Designing a minibinder against a Micromonas fibrillin domain

A tryptophan on one of the target's strands sits among leucines, valines and phenylalanines, giving a binder a broad hydrophobic surface to cover. The target is the plastid lipid-associated protein/fibrillin conserved domain-containing protein from Micromonas, and the binder has 64 residues. All structures and outcomes here are computed predictions, not measurements.

Target sequence: MALERSVAGTDKGLTCTDAQRAAIEDAIARLEALNPTAVPSDSLALEGAWEVTYSNAPPPSNGSLGPFKGTAYQEINLADGTYVNRLTVPPNDWLGARLRADWTRVDDTLWLVTFRDVTVSVLGFDLFTKAFDEETTRVWEHSFVSETHRVVRAARTMEGLRREGARGRAAVAGDDDDCVFTMRRVGAGG

Starting binder: MSLSEILEFARALIRFLKKFDEDEDDDEDEDDDDDDDDDDSSEIRRMMRSVMRDLFRWVFYYDR

Structure prediction before any mutation:
Amino acid sequence: MALERSVAGTDKGLTCTDAQRAAIEDAIARLEALNPTAVPSDSLALEGAWEVTYSNAPPPSNGSLGPFKGTAYQEINLADGTYVNRLTVPPNDWLGARLRADWTRVDDTLWLVTFRDVTVSVLGFDLFTKAFDEETTRVWEHSFVSETHRVVRAARTMEGLRREGARGRAAVAGDDDDCVFTMRRVGAGG
Amino acid sequence: MSLSEILEFARALIRFLKKFDEDEDDDEDEDDDDDDDDDDSSEIRRMMRSVMRDLFRWVFYYDR
């Protein structure tokens, strides 16, 4: 796929030049235009575990943690209304973190995600959990959903999500959560 | 990192997180990082702070 070729050699966006990042984001937009799912918020394909393959988010959402390169996962449970971002650091996942959240449907393409807590694991033990003191939310646009791949765009508000037109990316540029995540279902391709 | 280095960092991080999680971590003595007889300790502290700074981005999602 063109997106996978664009991301190759960039450590899932961790080591992108500006030109590489622009090419990747262009490829993402082309993929989103081909979204096969009419009502992605209700898709059963969302269920399960997903590996983040590219993100422009800052650590730890992009898969890095301090000087360590890890892998970020997104685990969705449709029956429970829950979601977990999980970061693991090789070898043997000796260092990890989980961001636990609940989701609710806003409309055909949007979820409201409410974050609950962060847990840090070392050598397989959960040593530290910090709950959010106040309700903390993000809006997710499920811009591409298939059985094997997903794209999510995240912002603080619905107004922060990109709309096409004269206000494009520049209208969102002042928002510090203009993040995109591409994902592949864990085990797909193997 | 070698296994030995991973274990050394993990032990330091466990010690740090246990201290951070206990309410006795009031910061007045924790801000002094000028112990220079600990070159490896200094690097480990730097790495731990980088890890914690990244984790705080998740913790500080709200109200930002």
């Amino acid at each position: 796929m063109a997106l996978e070729r664009s991301v190759a050699g960039t450590d899932k966006g961790l080591t992108c030049t500006d030109a590489q990042r622009a090419a990747i984001e262009d490829a993402i937009a082309r993929l989103e235009a081909l979204n096969p799912t009419a009502v992605p918020s209700d898709s059963l394909a969302l269920e399960g575990a997903w590996e983040v393959t590219y993100s422009n988010a800052p650590p730890p959402s992009n898969g890095s943690l301090g000087p360590f390169k890890g892998t970020a996962y997104q685990e969705i449970n449709l029956a429970d209304g829950t979601y977990v971002n999980r970061l693991t650091v090789p070898p043997n996942d000796w260092l990890g973190a989980r961001l636990r959240a609940d989701w609710t449907r806003v409309d055909d393409t949007l979820w409201l995600v409410t974050f609950r807590d962060v847990t840090v694991s070392v050598l397989g033990f959960d040593l530290f959990t910090k709950a959010f003191d106040e309700e903390t939310t993000r809006v997710w646009e499920h811009s591409f959903v298939s059985e094997t791949h997903r794209v999510v765009r995240a912002a603080r508000t619905m107004e922060g999500l990109r709309r096409e037109g004269a206000r494009g990316r520049a209208a969102v540029a002042g928002d510090d959560d203009d993040c995109v995540f591409t994902m592949r279902r864990v085990g797909a391709g193997g | 990192m070698s296994l030995s280095e991973i274990l050394e960092f993990a032990r330091a991080l466990i010690r740090f997180l246990k201290k951070f999680d206990e309410d006795e971590d009031d910061d007045e003595d924790e801000d002094d990082d000028d112990d220079d007889d600990d070159d490896d300790s200094s690097e480990i502290r730097r790495m731990m702070r980088s890890v914690m700074r990244d984790l705080f981005r998740w913790v500080f999602y709200y109200d930002r």

The binder's first helix lies along target Trp94, Val122, Leu123 and Phe128. Its second helix sets Trp58 among target Pro60, Ala97, Leu99 and Val118, and a short tail follows. Each round changes the best design so far and is compared with it.

1. Binder Tyr62, in the tail, rests against target Phe132 and Thr136. What does p.Tyr62Pro do? The prediction is essentially unchanged, so the starting design stays. Proline keeps both neighbours, adds target Phe115 and makes a backbone hydrogen bond to Arg138. Binder Arg64 meanwhile loses its bond to target Arg156, so gains and losses may cancel.

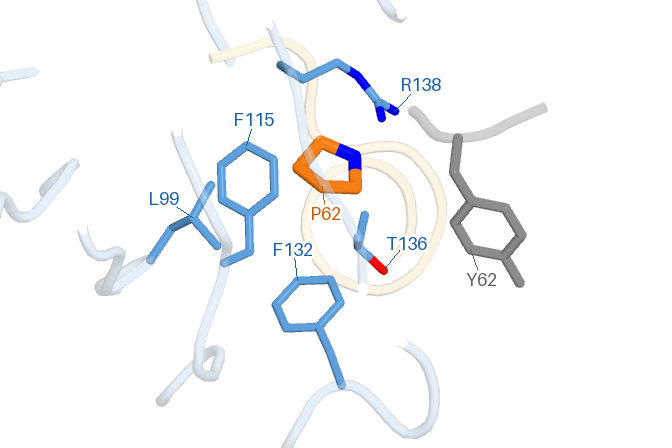
The change p.Tyr62Pro near target Phe115, Phe132, Thr136 and Arg138, with the old side chain gray, the new one orange and target residues blue. Throughout, dashed lines are the polar contacts of just the one model drawn; the text follows the consensus of the predictions, so the two can differ.

2. In the first helix, binder Phe20 touches target Phe128. How does p.Phe20Leu fare? It scores level with the starting design and is set aside. Leucine reaches the same target ring, which suggests that this contact does not require an aromatic side chain.

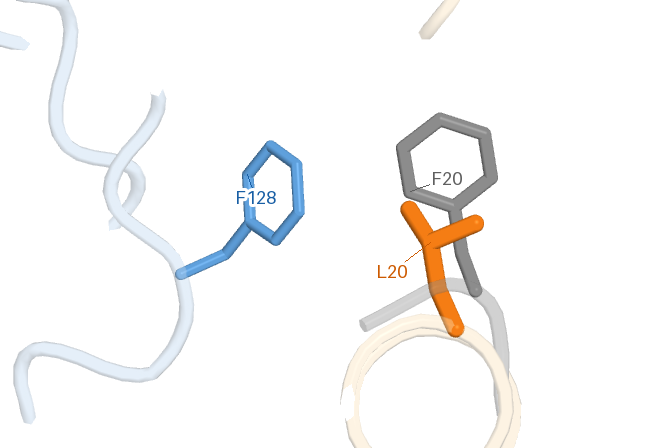
The change p.Phe20Leu beside target Phe128.

3. The binder's last residue, Arg64, makes a backbone hydrogen bond to target Arg156. What follows from p.Arg64Leu? Predicted affinity is higher, and this becomes the best design so far. The pose shifts, and leucine settles among target Gln74, Trp140, Val152, Phe181 and Met183, while its backbone bonds to Tyr83 and Asn85. This largely hydrophobic pocket probably welcomes leucine because, unlike arginine, it has no charge that must be stripped of water.

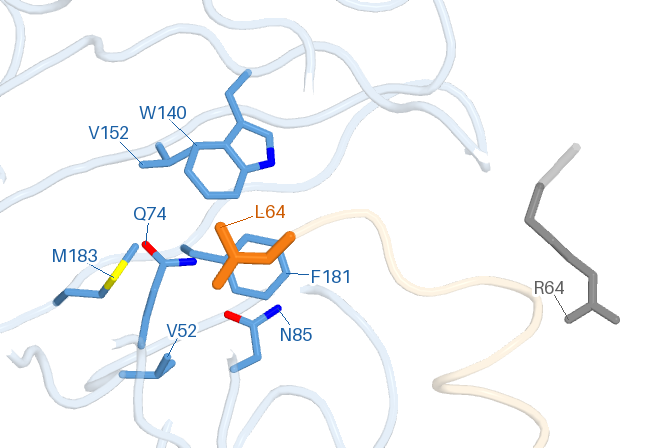
The change p.Arg64Leu with target Gln74, Trp140, Val152, Phe181 and Met183.

4. Binder Val51, in the second helix, now touches target Leu65, Phe68 and Leu95, while Phe20 has no stable partner. What is the effect of p.Phe20Leu/p.Val51Thr? The pair comes out behind in the prediction and is dropped. Leu20 reaches target Phe128, but Thr51 only grazes its surroundings. A hydroxyl might suit that oily patch poorly, though this round cannot assign the loss to either change.

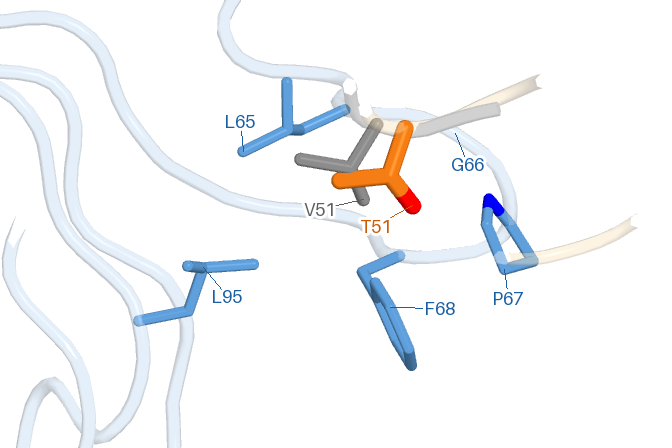
The change p.Val51Thr near target Leu65, Phe68 and Leu95.

5. Binder Val51 has those same hydrophobic neighbours, and the backbone of Phe60 bonds to target Arg156. How does the complex respond to p.Val51Arg/p.Phe60His? It scores far below the best design so far and is discarded. The binder can no longer be placed reliably, so there are no new contacts to read. A long, charged arginine in valine's hydrophobic place is a plausible cause, but it is not tested alone.

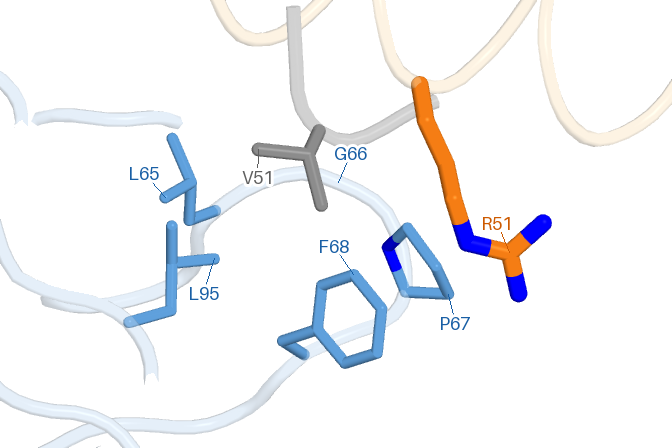
The change p.Val51Arg near target Leu65, Pro67, Phe68 and Leu95.

6. With Leu64 present, binder Tyr62 lies against target Ser61, Asn85 and Phe181, and its backbone bonds to Arg138. What does p.Tyr62Pro do here? Predicted affinity is lower, and tyrosine stays. Proline keeps the bond and again meets target Phe115, Phe132 and Thr136. Unlike in round 1, it displaces a tyrosine that reaches the rim of the Leu64 pocket, which may explain the cost.

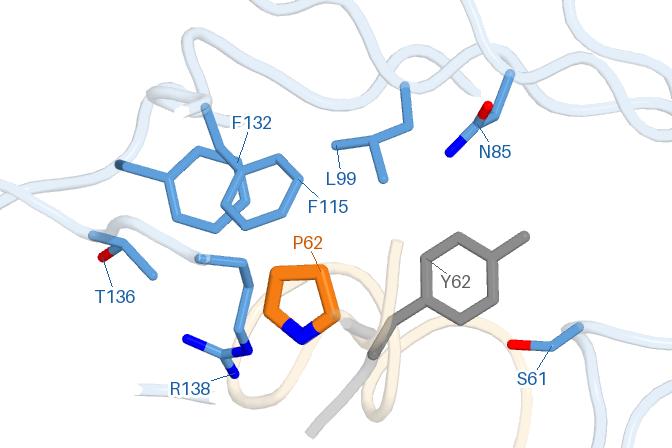
The change p.Tyr62Pro with target Ser61, Asn85, Phe115, Phe132, Thr136 and Arg138.

7. Binder Phe20 makes no lasting contact in the best design so far. What happens with p.Phe20Leu alone? It is predicted to destabilize the complex and is not kept. Leucine finds no partner either, and although contacts shift further up the helix, they offer no clear explanation. This change could account for the loss in round 4 without any harm from Thr51.

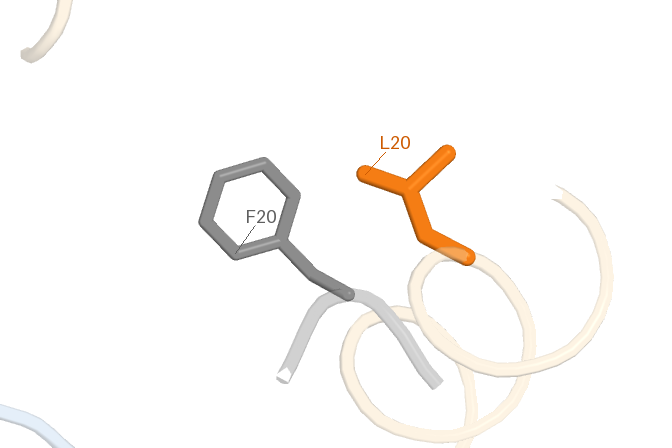
The change p.Phe20Leu, with no target residue near enough to draw.

8. In the second helix, binder Asp54 touches target Pro60 and bonds to the backbone of Gly66, while Leu55 meets target Leu65 and Val120. What comes of p.Asp54Thr/p.Leu55Tyr? The prediction hardly moves, and neither is adopted. Threonine preserves the Gly66 bond, so that bond apparently needs no charge. Tyrosine gives up target Leu65 but touches Val118, Val120 and Phe128 and bonds to the Val118 backbone, seemingly an even trade.

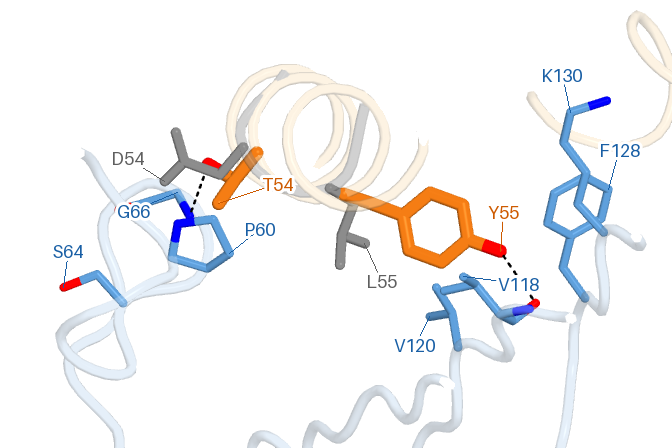
The changes p.Asp54Thr/p.Leu55Tyr with target Pro60, Gly66, Val118, Val120 and Phe128.

9. Binder Leu3 grazes target Leu123, Leu17 touches Phe128, the Phe60 backbone bonds to Arg156, and Tyr61 brushes Arg138 and Arg156. Where does p.Leu3Arg/p.Leu17Phe/p.Phe60His/p.Tyr61Phe land? It scores about the same and is set aside. Phe17 adds target Lys130 and the His60 backbone bonds to both target arginines, while Arg3 and Phe61 remain marginal. Since His60 is tolerated in this company, Arg51 looks the likelier cause of the result in round 5.

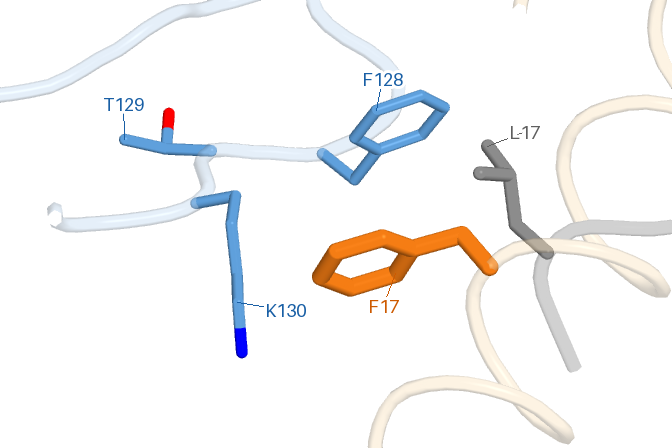
The change p.Leu17Phe beside target Phe128, Thr129 and Lys130.

10. Binder Ile6 touches target Trp94 and Leu123, Phe20 lacks a partner, Tyr61 skims target Arg138 and Arg156, and Tyr62 meets Ser61, Asn85 and Phe181. What does p.Ile6Met/p.Phe20Leu/p.Tyr61Asp/p.Tyr62Pro yield? It comes out ahead in the prediction, and all four changes are carried forward. Met6 lies against target Pro91 and Trp94, Leu20 against Phe128, and Pro62 against Phe115, Phe132 and Thr136. Asp61 forms salt bridges with both arginines, an appealing explanation, although no variant isolates it. Leu20 and Pro62 each scored lower alone on this same background, so their company evidently matters.

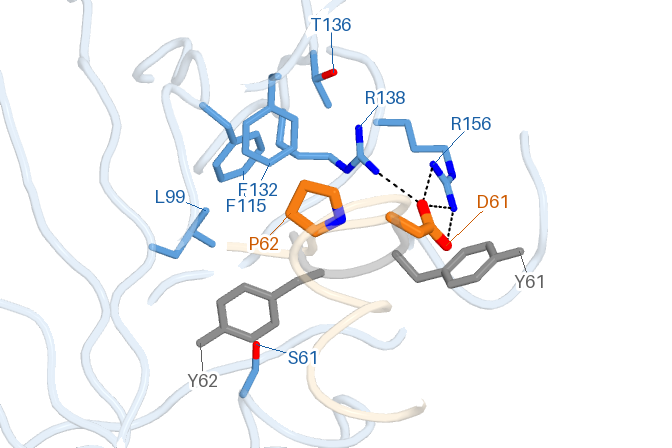
The changes p.Tyr61Asp/p.Tyr62Pro with target Phe115, Phe132, Thr136, Arg138 and Arg156.

11. Binder Asp21 touches target Phe128, and Leu64 sits against target Trp140, Val152 and Phe181. How does p.Asp21Gln/p.Leu64Phe compare? The pair is predicted to stabilize the complex and gives the new best design so far. Gln21 adds a hydrogen bond to the target Thr129 backbone, and nearby binder Glu24 forms a salt bridge with target Lys130. Phe64 keeps the backbone bonds to target Tyr83 and Asn85 and contacts Val52, Ser61, Asn85, Trp140, Phe181 and Met183. The ring may fill the pocket better, but either change could be responsible.

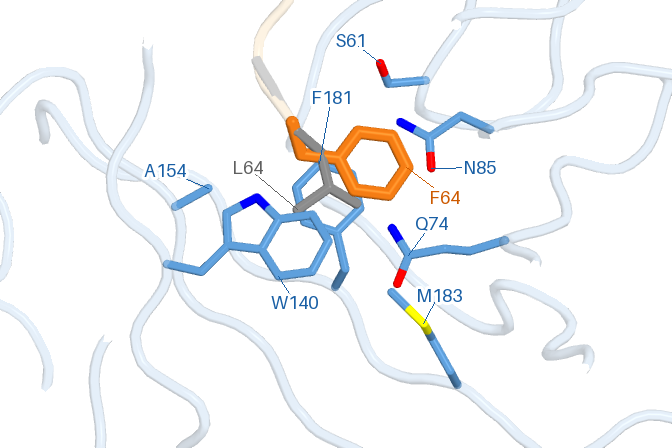
The change p.Leu64Phe among target Ser61, Asn85, Trp140, Phe181 and Met183.

12. In the first helix, binder Ser4 has no regular partner and Lys18 leans on target Leu127. What is the result of p.Ser4Arg/p.Lys18Arg? Predicted affinity is about level, so neither is kept. Arg4 stays clear of the target and Arg18 only brushes Leu127. Both positions seem peripheral, and neither arginine finds an acidic partner on the target.

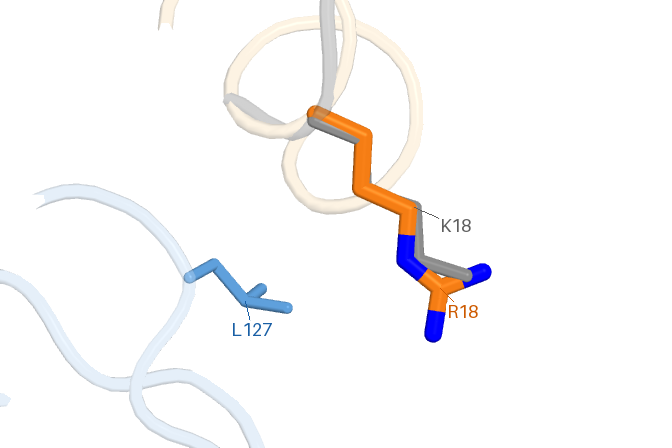
The change p.Lys18Arg beside target Leu127.

13. Binder Pro62 sits against target Phe115, Phe132 and Thr136, with a backbone bond to Arg138. What does p.Pro62Glu bring? It falls far behind in the prediction and is rejected. Glutamate loses all those interactions and merely grazes Arg138, while binder Trp58 and Val59 also shed contacts. Despite the nearby arginine, this spot probably wants a ring that can lie against nonpolar surface, as both proline and tyrosine can. Losing proline's rigidity may also loosen the tail.

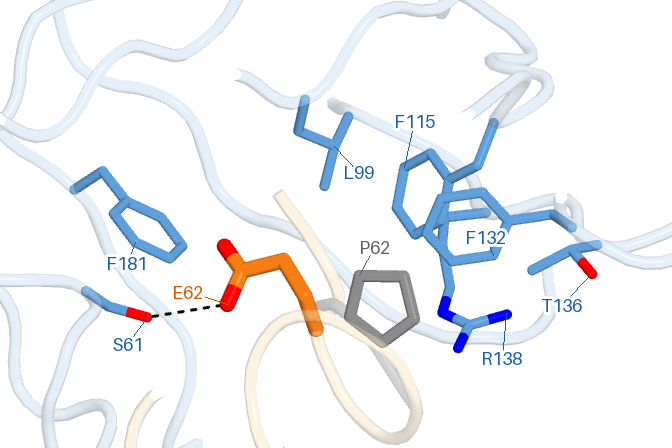
The change p.Pro62Glu near target Phe115, Phe132, Thr136 and Arg138.

14. Binder Ala10 touches target Trp94 and Leu123, and Val51 touches target Leu65 and Phe68. What about p.Ala10Ile/p.Val51Thr? The prediction shows no real difference, and the pair is not adopted. Ile10 keeps alanine's partners, while Thr51 holds Leu65 but loses Phe68. Threonine, close to valine in size and shape, appears tolerable here.

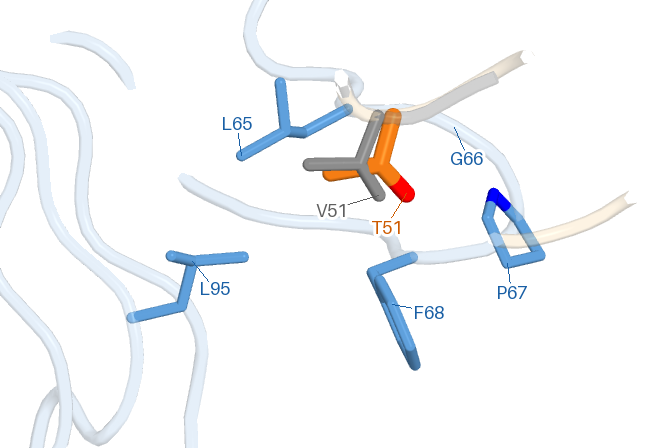
The change p.Val51Thr near target Leu65 and Phe68.

15. With binder Ala10 still against target Trp94 and Leu123, what does p.Ala10Ile do by itself? It scores on a par with the best design so far, and alanine stays. The larger side chain meets the same target residues, so there seems to be room for bulk but little reward. This also suggests that Thr51 was close to neutral in round 14.

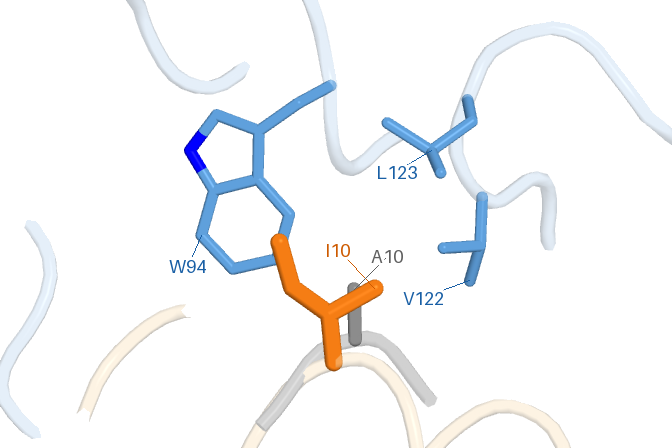
The change p.Ala10Ile with target Trp94, Val122 and Leu123.

The best design overall comes from round 11 and carries p.Ile6Met/p.Phe20Leu/p.Asp21Gln/p.Tyr61Asp/p.Tyr62Pro/p.Arg64Phe. It scores far above the starting design, and its interface is modelled with confidence.

Final binder: MSLSEMLEFARALIRFLKKLQEDEDDDEDEDDDDDDDDDDSSEIRRMMRSVMRDLFRWVFDPDF

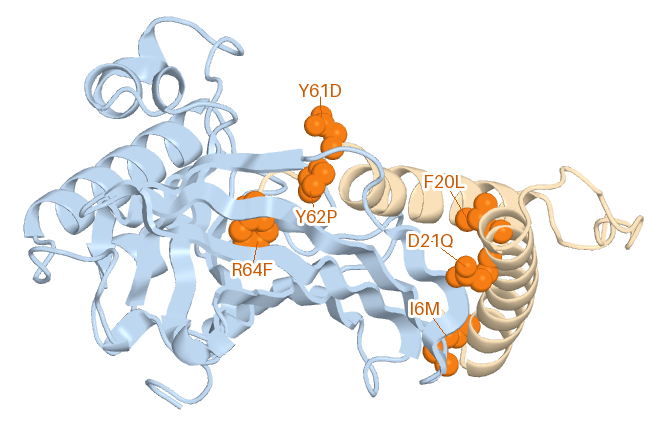
The final complex, with the target pale blue, the binder pale orange and the side chains that differ from the start as orange spheres.

What does this target want from a binder? The predictions most clearly favor a hydrophobic side chain at binder position 64, leucine or phenylalanine, in the pocket lined by target Trp140, Phe181 and Met183. They also favor, as a combination, an acid at 61 facing target Arg138 and Arg156 with proline at 62 against Phe115 and Phe132.

In the second helix, binder Trp58 makes extensive contacts, although it is never varied. Position 51 accepts a small, uncharged side chain, and aspartate or threonine at 54 can bond to the target Gly66 backbone. The first helix covers the surface from target Trp94 to Phe128 with nonpolar residues at 6, 7, 9, 10, 13, 14, 17 and 20, finished by polar links from Gln21 and Glu24. Extra bulk at 10 brings no predicted gain.

The predictions argue against arginine at 64, glutamate at 62 and probably arginine at 51. They also caution against judging Leu20 or Pro62 apart from the rest of the sequence, since each fares differently as the design around it changes.